# How a nanobody reads one helical face of a weevil odorant binding protein

The target is odorant binding protein 25 from *Cylas formicarius*, the sweet potato weevil. It belongs to a family of small, soluble insect proteins known for carrying odor molecules. The sequence used may be one domain of it.

Target sequence: MKILLAVAYLMASVYAETLTPEELSKFKKIREQCMQETAVDPALVKKMQQHQFDEKLKDFLFCTYTRLGYQNEAGEIQGENVKALIARKFNKELADQAEMLCFKMKNTPQDTALAVSKCLCEHAPKDANFDDLF

The binder is a nanobody, a single antibody domain that reaches its target mainly through three loops, CDR1, CDR2 and CDR3. Residues are numbered sequentially along each chain.

Starting binder sequence: QVQLQESGGGLVQAGGSLRLSCAASGSVENIEVMGWYRQAPGKQRELVAAIARDGDAGYANSVKGRFTISRDNAANTVYLQMNSLKPEDTAVYYCNVGQRLASGRLRFYWGQGTQVTVSS

The two are predicted to dock like this:
Amino acid sequence: MKILLAVAYLMASVYAETLTPEELSKFKKIREQCMQETAVDPALVKKMQQHQFDEKLKDFLFCTYTRLGYQNEAGEIQGENVKALIARKFNKELADQAEMLCFKMKNTPQDTALAVSKCLCEHAPKDANFDDLF
Amino acid sequence: QVQLQESGGGLVQAGGSLRLSCAASGSVENIEVMGWYRQAPGKQRELVAAIARDGDAGYANSVKGRFTISRDNAANTVYLQMNSLKPEDTAVYYCNVGQRLASGRLRFYWGQGTQVTVSS
């Protein structure tokens, strides 16, 4: 009985855990800084969390992606960092598929950031929480 | 609930071609993504190609320009056309599909694999 409860608790913890409080604080700070620096309309950022991606989001997304280590300044996707996070949050199969389908360079780093974000949301589980990825 | 049947593997000389097929049966609604992995002896299994329901496809760098993935959504079947085969392509090839459940989650299923052997 106690061993089964401990296993169930650990399994639930693993499936629920995505970011530590420290990681979440860092993400929220970067997000706020990038909203101010790019002057993006906060309403567009909120709609993005509802899977509605406006073209005006691309500068904001690139700002956050570079500071989070998802893109470098040349706009190259840091696929191992992004894939590792997806695998931790969901599973390896989804991370593999996301990399294969979504990690594609576009004409500009900003267009790349927007396209990757749209693609990840499109292929994600519908009940997935993306607040800690964008 | 989803069963996968691969076919089309075999022995081929370098420079040759093979076409792999994988048909999904059972509870096959909402198959969102289909793909091919391969595993060579002593190596880790790797994703070779993937294709979404809308036909958007991606490839591993080692096979770009030589392999083409396609799918027939009505038949729930995915194909891998392998051209200009090299001995390095020798592996067991596994079909993999991701089904979207009512909850919105993706569940992944694996085939048993089909051997591809490319002789020099």
């Amino acid at each position: 009985m106690k061993i089964l409860l401990a296993v169930a608790y650990l399994m639930a913890s693993v499936y629920a855990e995505t970011l530590t409080p420290e990681e979440l604080s860092k993400f929220k700070k970067i997000r706020e800084q990038c909203m101010q620096e790019t002057a993006v309309d906060p309403a567009l950022v909120k709609k993005m969390q509802q899977h509605q991606f406006d073209e005006k989001l691309k500068d904001f997304l690139f700002c956050t992606y570079t500071r989070l280590g998802y893109q470098n300044e040349a706009g190259e996707i840091q696929g191992e960092n992004v894939k590792a996070l997806i695998a931790r949050k969901f599973n390896k199969e989804l991370a593999d598929q996301a990399e294969m389908l979504c990690f594609k360079m576009k004409n500009t780093p900003q267009d790349t950031a927007l396209a990757v974000s749209k693609c990840l949301c499109e292929h994600a589980p519908k009940d997935a929480n993306f607040d800690d990825l964008f | 609930q989803v069963q996968l049947q691969e076919s089309g593997g075999g022995l081929v000389q370098a420079g040759g071609s093979l076409r792999l097929s994988c048909a999904a049966s059972g509870s096959v609604e909402n198959i969102e993504v289909m793909g091919w992995y391969r595993q060579a002896p002593g190596k880790q299994r790797e994703l070779v190609a993937a294709i979404a329901r809308d036909g958007d496809a991606g490839y591993a760098n080692s096979v770009k320009g030589r392999f083409t993935i396609s799918r027939d959504n009505a038949a729930n079947t995915v194909y891998l056309q392998m051209n200009s085969l090299k001995p390095e392509d020798t592996a067991v090839y596994y079909c993999n599909v991701g089904q979207r459940l009512a909850s919105g989650r993706l569940r992944f299923y694996w085939g048993q694999g089909t051997q591809v052997t490319v002789s020099s």

## The site on the target

The nanobody sits on one helix, running from the target's Glu93 to Leu101, and on a second stretch from Glu122 to Asp127. The surface is mixed. Leu94, Met100, Leu101, Ala124 and Pro125 are nonpolar, Glu93, Asp96, Glu122 and Asp127 are acidic, and Lys104 and Lys126 are basic.

In the starting pose, the binder's Phe108 lay against the target's Glu93, Leu94 and Gln97, and its Ala50 against Met100 and Leu101. Binder Asp56 formed a salt bridge with target Lys104, and binder Arg100 hydrogen-bonded to the backbone of target Ala124.

Structures and outcomes here are all computed: each effect is a model's judgment of the predicted interface, and no experiment has confirmed any of them.

## First probes of the three loops

The first design carried serine 103 to asparagine, in CDR3. Ser103 made only marginal contact with the target's Asp127. The replacement was predicted to be tolerated, ranking level with the parent sequence, which stayed as it was. Asn103 touched Asp127 just as lightly. Both side chains are polar and uncharged, which probably explains the small effect.

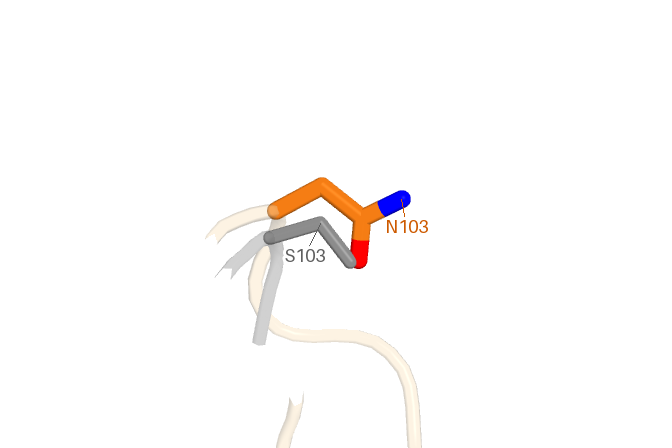
Close-up of serine 103 to asparagine, with the old side chain in gray and the new one in orange; no target residue (these would be blue) is close enough to be drawn. Only one of the repeated predictions is pictured each time, with dashes for its possible hydrogen bonds; some don't hold up in repeat predictions, and the text doesn't count them.

Next came glycine 58 to phenylalanine, in CDR2. Gly58 has no side chain and just brushed the target's Met100 and Leu101. The replacement was predicted to be severely damaging, and the design ranked far lower than the parent sequence, which was kept. The model gave no pose reliable enough to read contacts from. A large ring where there had been no side chain was probably too bulky for this close approach.

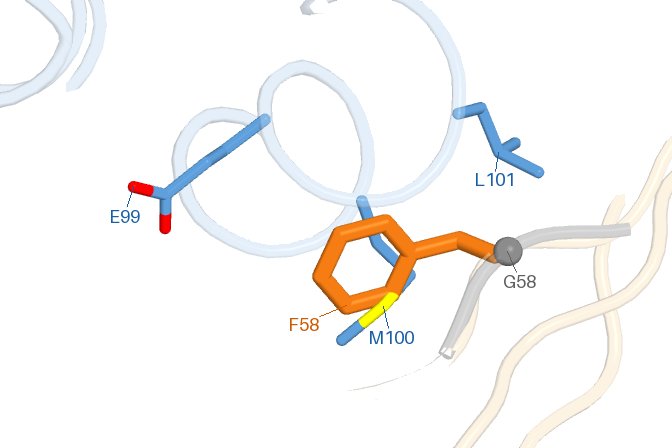
Close-up of glycine 58 to phenylalanine, with the variant laid onto the earlier design's pose and the target's Glu99, Met100 and Leu101 drawn.

Valine 28 to threonine tested the start of CDR1, where Val28 had no lasting contact with the target. The design ranked about even with the parent sequence, which again stayed in place. Thr28 made no lasting contact either, so its added polarity probably had little to act on.

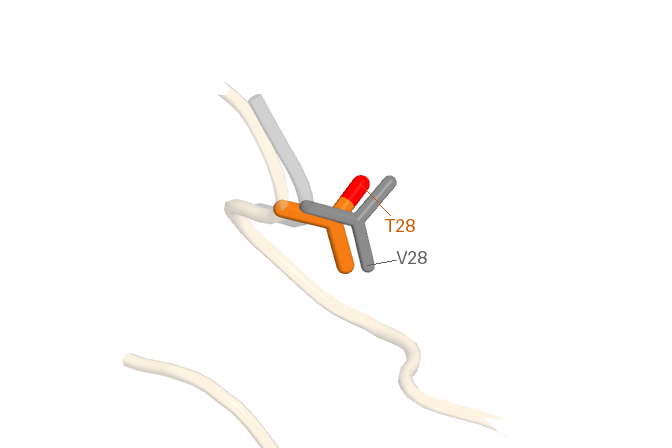
Close-up of valine 28 to threonine; no target residue is close enough to be drawn.

The following design changed alanine 57 to serine, in CDR2. Ala57 held the target's Lys104 through a hydrogen bond from its own backbone, not its side chain. This replacement was predicted to be advantageous: the design ranked higher and became the new parent sequence. Ser57 kept the same backbone bond, and the binder's Trp110, some way off, gained a hydrogen bond to the target's Glu93. No contact was recorded for the new hydroxyl itself, so the contacts don't really explain the gain.

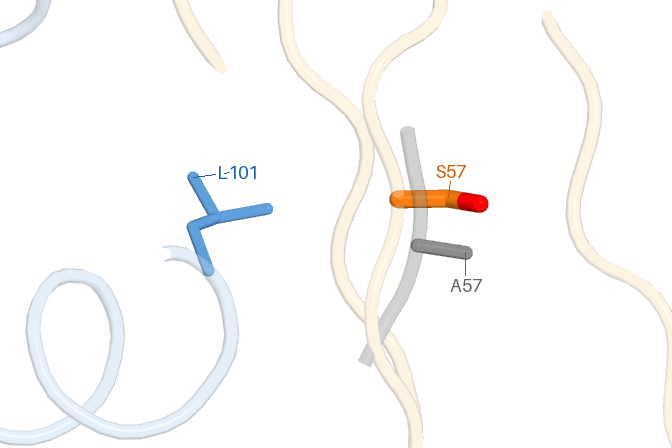
Close-up of alanine 57 to serine, with the target's Leu101 drawn.

## Phe108 and the first loop

With Ser57 in place, phenylalanine 108 was changed to histidine, near the end of CDR3. Phe108 lay against the target's Glu93, Leu94 and Gln97. The design ranked about the same, so the parent sequence did not change. His108 kept only the contact with Glu93. Binder Tyr37 lost its hydrogen bond and packing with target Asp96, and Trp110 lost its bond to Glu93. One likely reason the change was tolerated despite these losses is that histidine still offers an aromatic ring to Glu93.

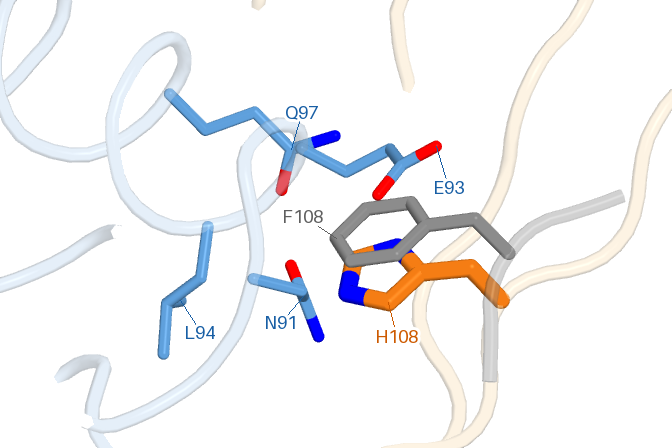
Close-up of phenylalanine 108 to histidine, with the target's Asn91, Glu93, Leu94 and Gln97 drawn.

Glutamate 32 to asparagine came next, in CDR1. Glu32 had no steady contact with the target, though its negative charge lay in the neighborhood of the acidic Glu122. The design ranked higher than its parent sequence and replaced it. Asn32 lightly touched the target's His123. Elsewhere, binder Val33 gained packing on target Leu101 and binder Leu106 gained packing on Pro125, while Tyr37 lost its contacts with Asp96 and Phe108 lost Gln97. Removing a negative charge from an acidic neighborhood is a plausible reason for the gain.

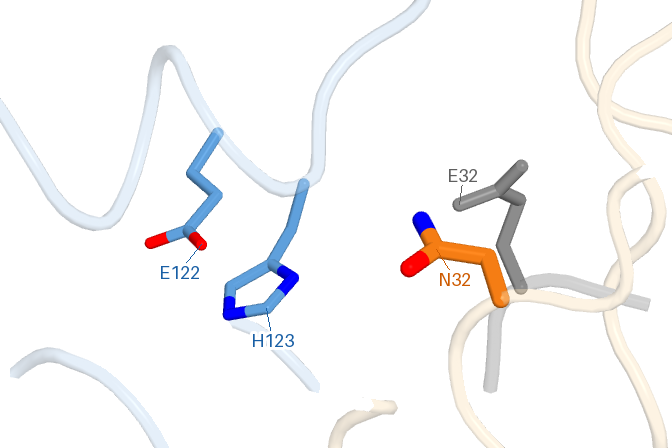
Close-up of glutamate 32 to asparagine, with the target's Glu122 and His123 drawn.

From this parent sequence, carrying Ser57 and Asn32, valine 33 was changed to isoleucine. Val33 packed on the target's Gln97, Leu101 and His123. The design ranked level, and the parent sequence was retained. Ile33 still packed on Leu101 and His123 but not on Gln97. The two side chains are both nonpolar and close in size, so a small effect is unsurprising.

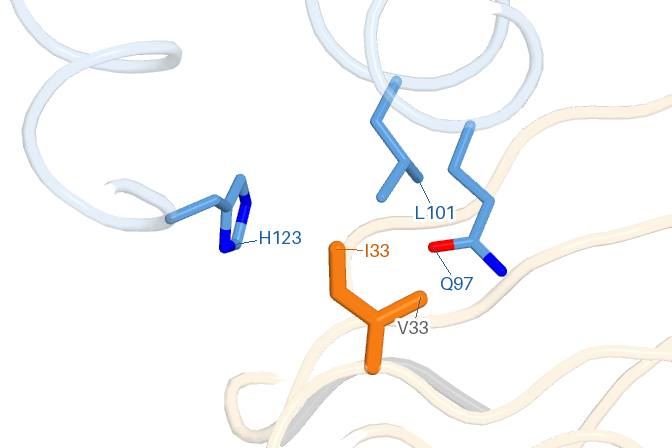
Close-up of valine 33 to isoleucine, with the target's Gln97, Leu101 and His123 drawn.

The same residue was then tested as valine 33 to asparagine, giving up nonpolar packing on Gln97, Leu101 and His123 for a polar side chain. This too was predicted to be tolerated, with no real change in rank and no change of parent. Asn33 formed a hydrogen bond to His123 in place of the packing, while Leu106 lost its contact with Pro125. The new bond may have roughly paid for the lost packing.

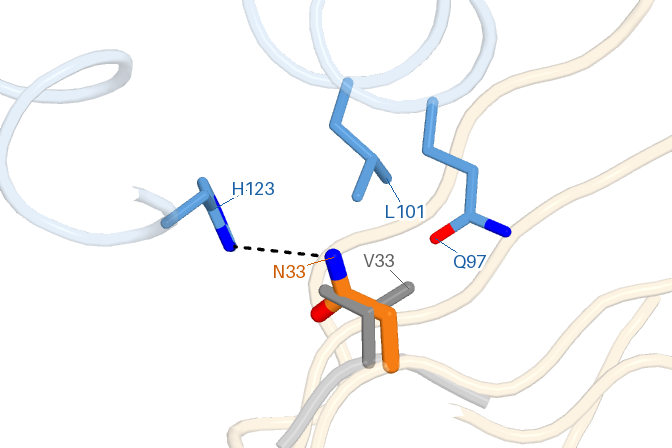
Close-up of valine 33 to asparagine, with the target's Gln97, Leu101 and His123 drawn.

## The second loop over Met100 and Leu101

Tyrosine 59 to tryptophan enlarged an aromatic side chain in CDR2 that only grazed the target's Met100. The design ranked about the same and was not carried forward. Trp59 met Met100 just as lightly, so the larger ring apparently found nothing more to hold.

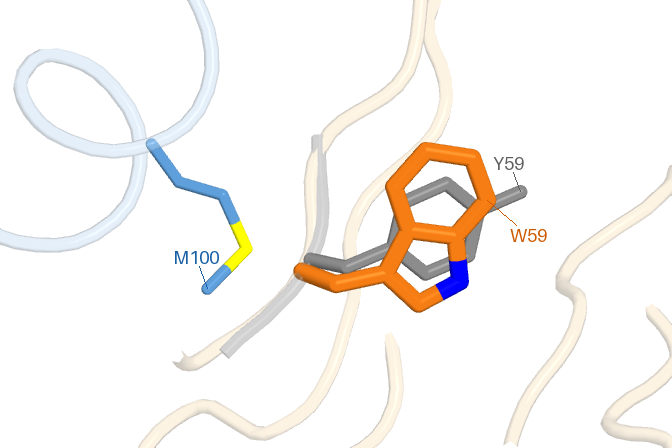
Close-up of tyrosine 59 to tryptophan, with the target's Met100 drawn.

A bigger step in size was alanine 52 to tyrosine. Ala52 made slight contact with the target's His123. In rank, the design was hardly distinguishable from the parent sequence, which held its place. Yet the contacts shifted a good deal. Tyr52 packed on Leu101, Cys102 and His123, and binder Arg100 gained a hydrogen bond to the backbone of His123. Against that, Val33 lost Leu101, Asp56 lost its salt bridge with Lys104, and Leu106 lost Pro125. The gains and losses probably canceled.

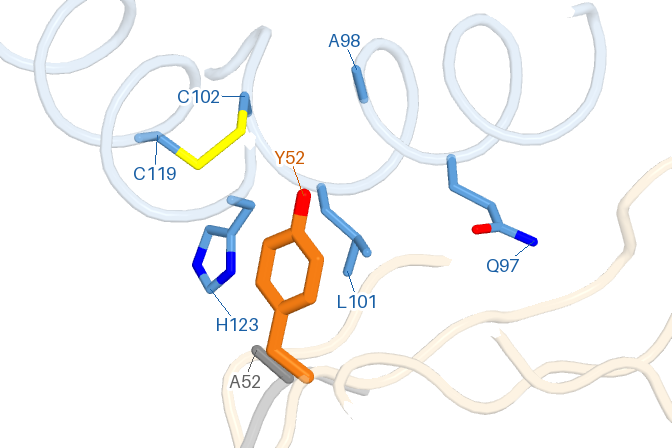
Close-up of alanine 52 to tyrosine, with the target's Gln97, Ala98, Leu101, Cys102, Cys119 and His123 drawn.

Alanine 50 to serine was a much smaller change. Ala50 packed on the target's Leu101, in the middle of the interface. The replacement was predicted to be damaging; the design ranked lower, and the parent sequence stood. On paper, Ser50 did well, with a hydrogen bond to Gln97 and packing on Met100 and Leu101. Tyr37 also regained a bond to Asp96, and Arg100 packed on Pro125, though Val33 lost Leu101 and Leu106 lost Pro125. Contacts alone would not have forecast this result. A polar group placed against a nonpolar patch may be the cost.

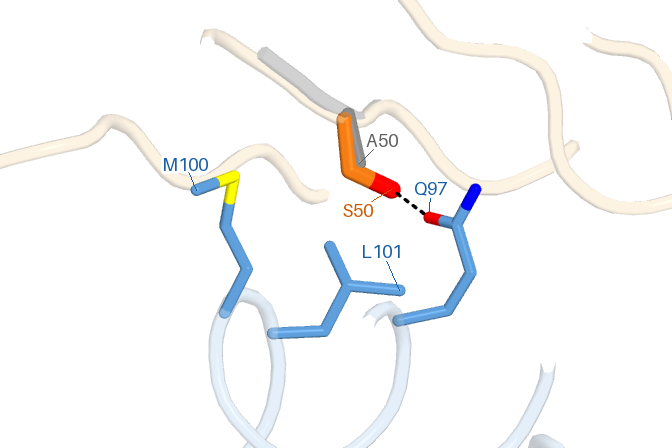
Close-up of alanine 50 to serine, with the target's Gln97, Met100 and Leu101 drawn.

## Between the first and third loops

Valine 33 to tryptophan returned to CDR1, where Val33 still packed on Gln97, Leu101 and His123. The design ranked lower, so the parent sequence remained. Trp33 kept all three contacts and added Leu94. More contact did not mean a better prediction here, and the likeliest problem is size: isoleucine and asparagine, both far smaller, had been tolerated at this position.

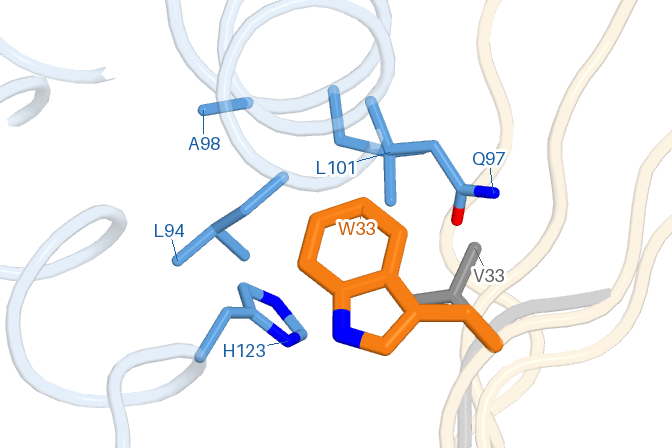
Close-up of valine 33 to tryptophan, with the old binder laid onto the new pose and the target's Leu94, Gln97, Ala98, Leu101 and His123 drawn.

In CDR3, glycine 98 was changed to valine. Gly98 had no steady contact with the target. The replacement was predicted to be advantageous, and the design became the parent sequence, now with Ser57, Asn32 and Val98. Val98 itself only skimmed the target's Gln97. Asn32 gained a hydrogen bond to His123, while Val33 lost its packing on Gln97. The added bond may have helped, but the direct contacts of Val98 explain little.

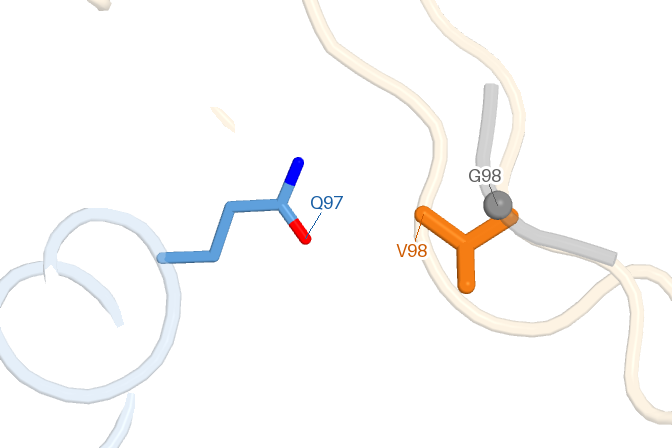
Close-up of glycine 98 to valine, with the target's Gln97 drawn.

Serine 57 to leucine then revisited the CDR2 position whose backbone bonded to the target's Lys104. The design ranked about equal to the parent sequence, which was kept. Leu57 preserved the backbone bond, though Val33 lost His123 and Asp56 lost its salt bridge with Lys104. Since the bond at position 57 comes from the backbone, it could survive a larger, nonpolar side chain.

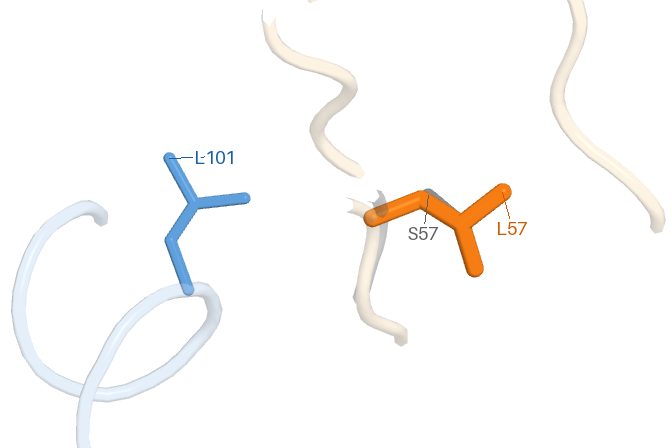
Close-up of serine 57 to leucine, with the target's Leu101 drawn.

## The nonpolar side of the third loop

Phenylalanine 108 to tyrosine added a hydroxyl to the ring that packed on the target's Glu93 and Leu94. It was predicted to be tolerated, without a meaningful change in rank, and the parent sequence carried on. Tyr108 stayed against Glu93 but lost Leu94, as did the binder's Leu106. As with histidine, an aromatic ring remained against Glu93, which probably limited the harm.

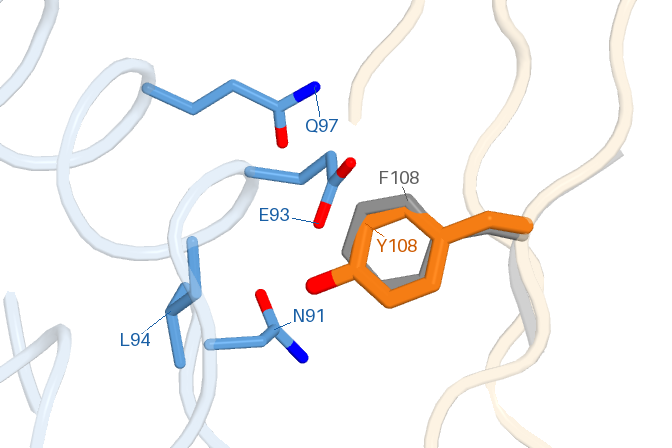
Close-up of phenylalanine 108 to tyrosine, with the target's Asn91, Glu93, Leu94 and Gln97 drawn.

Phenylalanine 108 to valine kept the nonpolar character at that position but removed the ring. The design ranked lower, and Phe108 was retained. Val108 had no steady contact with the target. Val33 regained Gln97 and Val98 packed on Leu94, but this evidently did not compensate. Valine is probably too small to replace the ring.

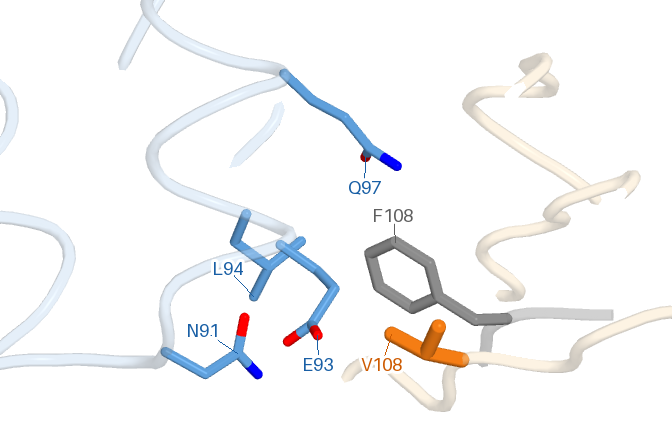
Close-up of phenylalanine 108 to valine, with the target's Asn91, Glu93, Leu94 and Gln97 drawn.

Leucine 106 to lysine put a positive charge where Leu106 packed on the target's Leu94, Ala124 and Pro125. It was predicted to be damaging: the design ranked lower and the parent sequence was left unchanged. Lys106 still packed on Ala124 and Pro125 but lost Leu94, and Arg100 lost its hydrogen bonds to the backbone of Glu122 and Ala124. A charged side chain probably suits this nonpolar patch poorly.

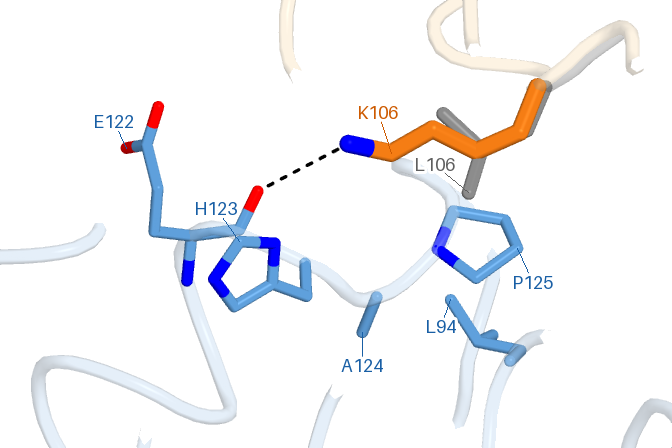
Close-up of leucine 106 to lysine, with the target's Leu94, Glu122, His123, Ala124 and Pro125 drawn.

The best design overall was therefore the one carrying alanine 57 to serine, glutamate 32 to asparagine and glycine 98 to valine. It ranked far higher than the starting binder.

Final binder sequence: QVQLQESGGGLVQAGGSLRLSCAASGSVENINVMGWYRQAPGKQRELVAAIARDGDSGYANSVKGRFTISRDNAANTVYLQMNSLKPEDTAVYYCNVVQRLASGRLRFYWGQGTQVTVSS

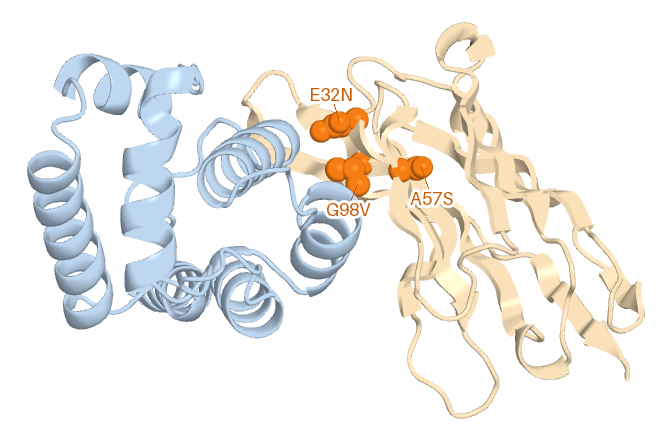
The whole final complex, with the target in pale blue, the binder in pale orange and the side chains that differ from the start as orange spheres.

## What this target wants from a binder

The predictions favor a nonpolar core with polar contacts around it. Against the target's Glu93 and Leu94, position 108 wants an aromatic ring: phenylalanine, histidine and tyrosine ranked alike, while valine fell behind. Position 106 favors leucine over lysine beside Leu94, Ala124 and Pro125.

Over Leu101, position 50 favors alanine, and even serine was predicted to cost something. Position 33 accepts valine, isoleucine or asparagine, but tryptophan appears too large. Position 58 should stay glycine rather than take on a bulky ring.

Near Glu122 and His123, position 32 favors neutral asparagine over glutamate. In the final model it hydrogen-bonds to His123. Around Lys104, the backbone bond from position 57 survived every side chain tried. Serine ranked above alanine there, but leucine ranked level with serine, so the hydroxyl is not clearly what matters. The acidic Asp56 pairs with Lys104 in the final model, yet designs that lost this salt bridge could still rank level. Valine at position 98 is favored over glycine, for reasons the contacts leave mostly open.

The main things to avoid are bulk where the chains run close, and polar or charged groups against the nonpolar patches. Added contacts are a poor guide by themselves: Ser50 and Trp33 both gained some and still ranked lower.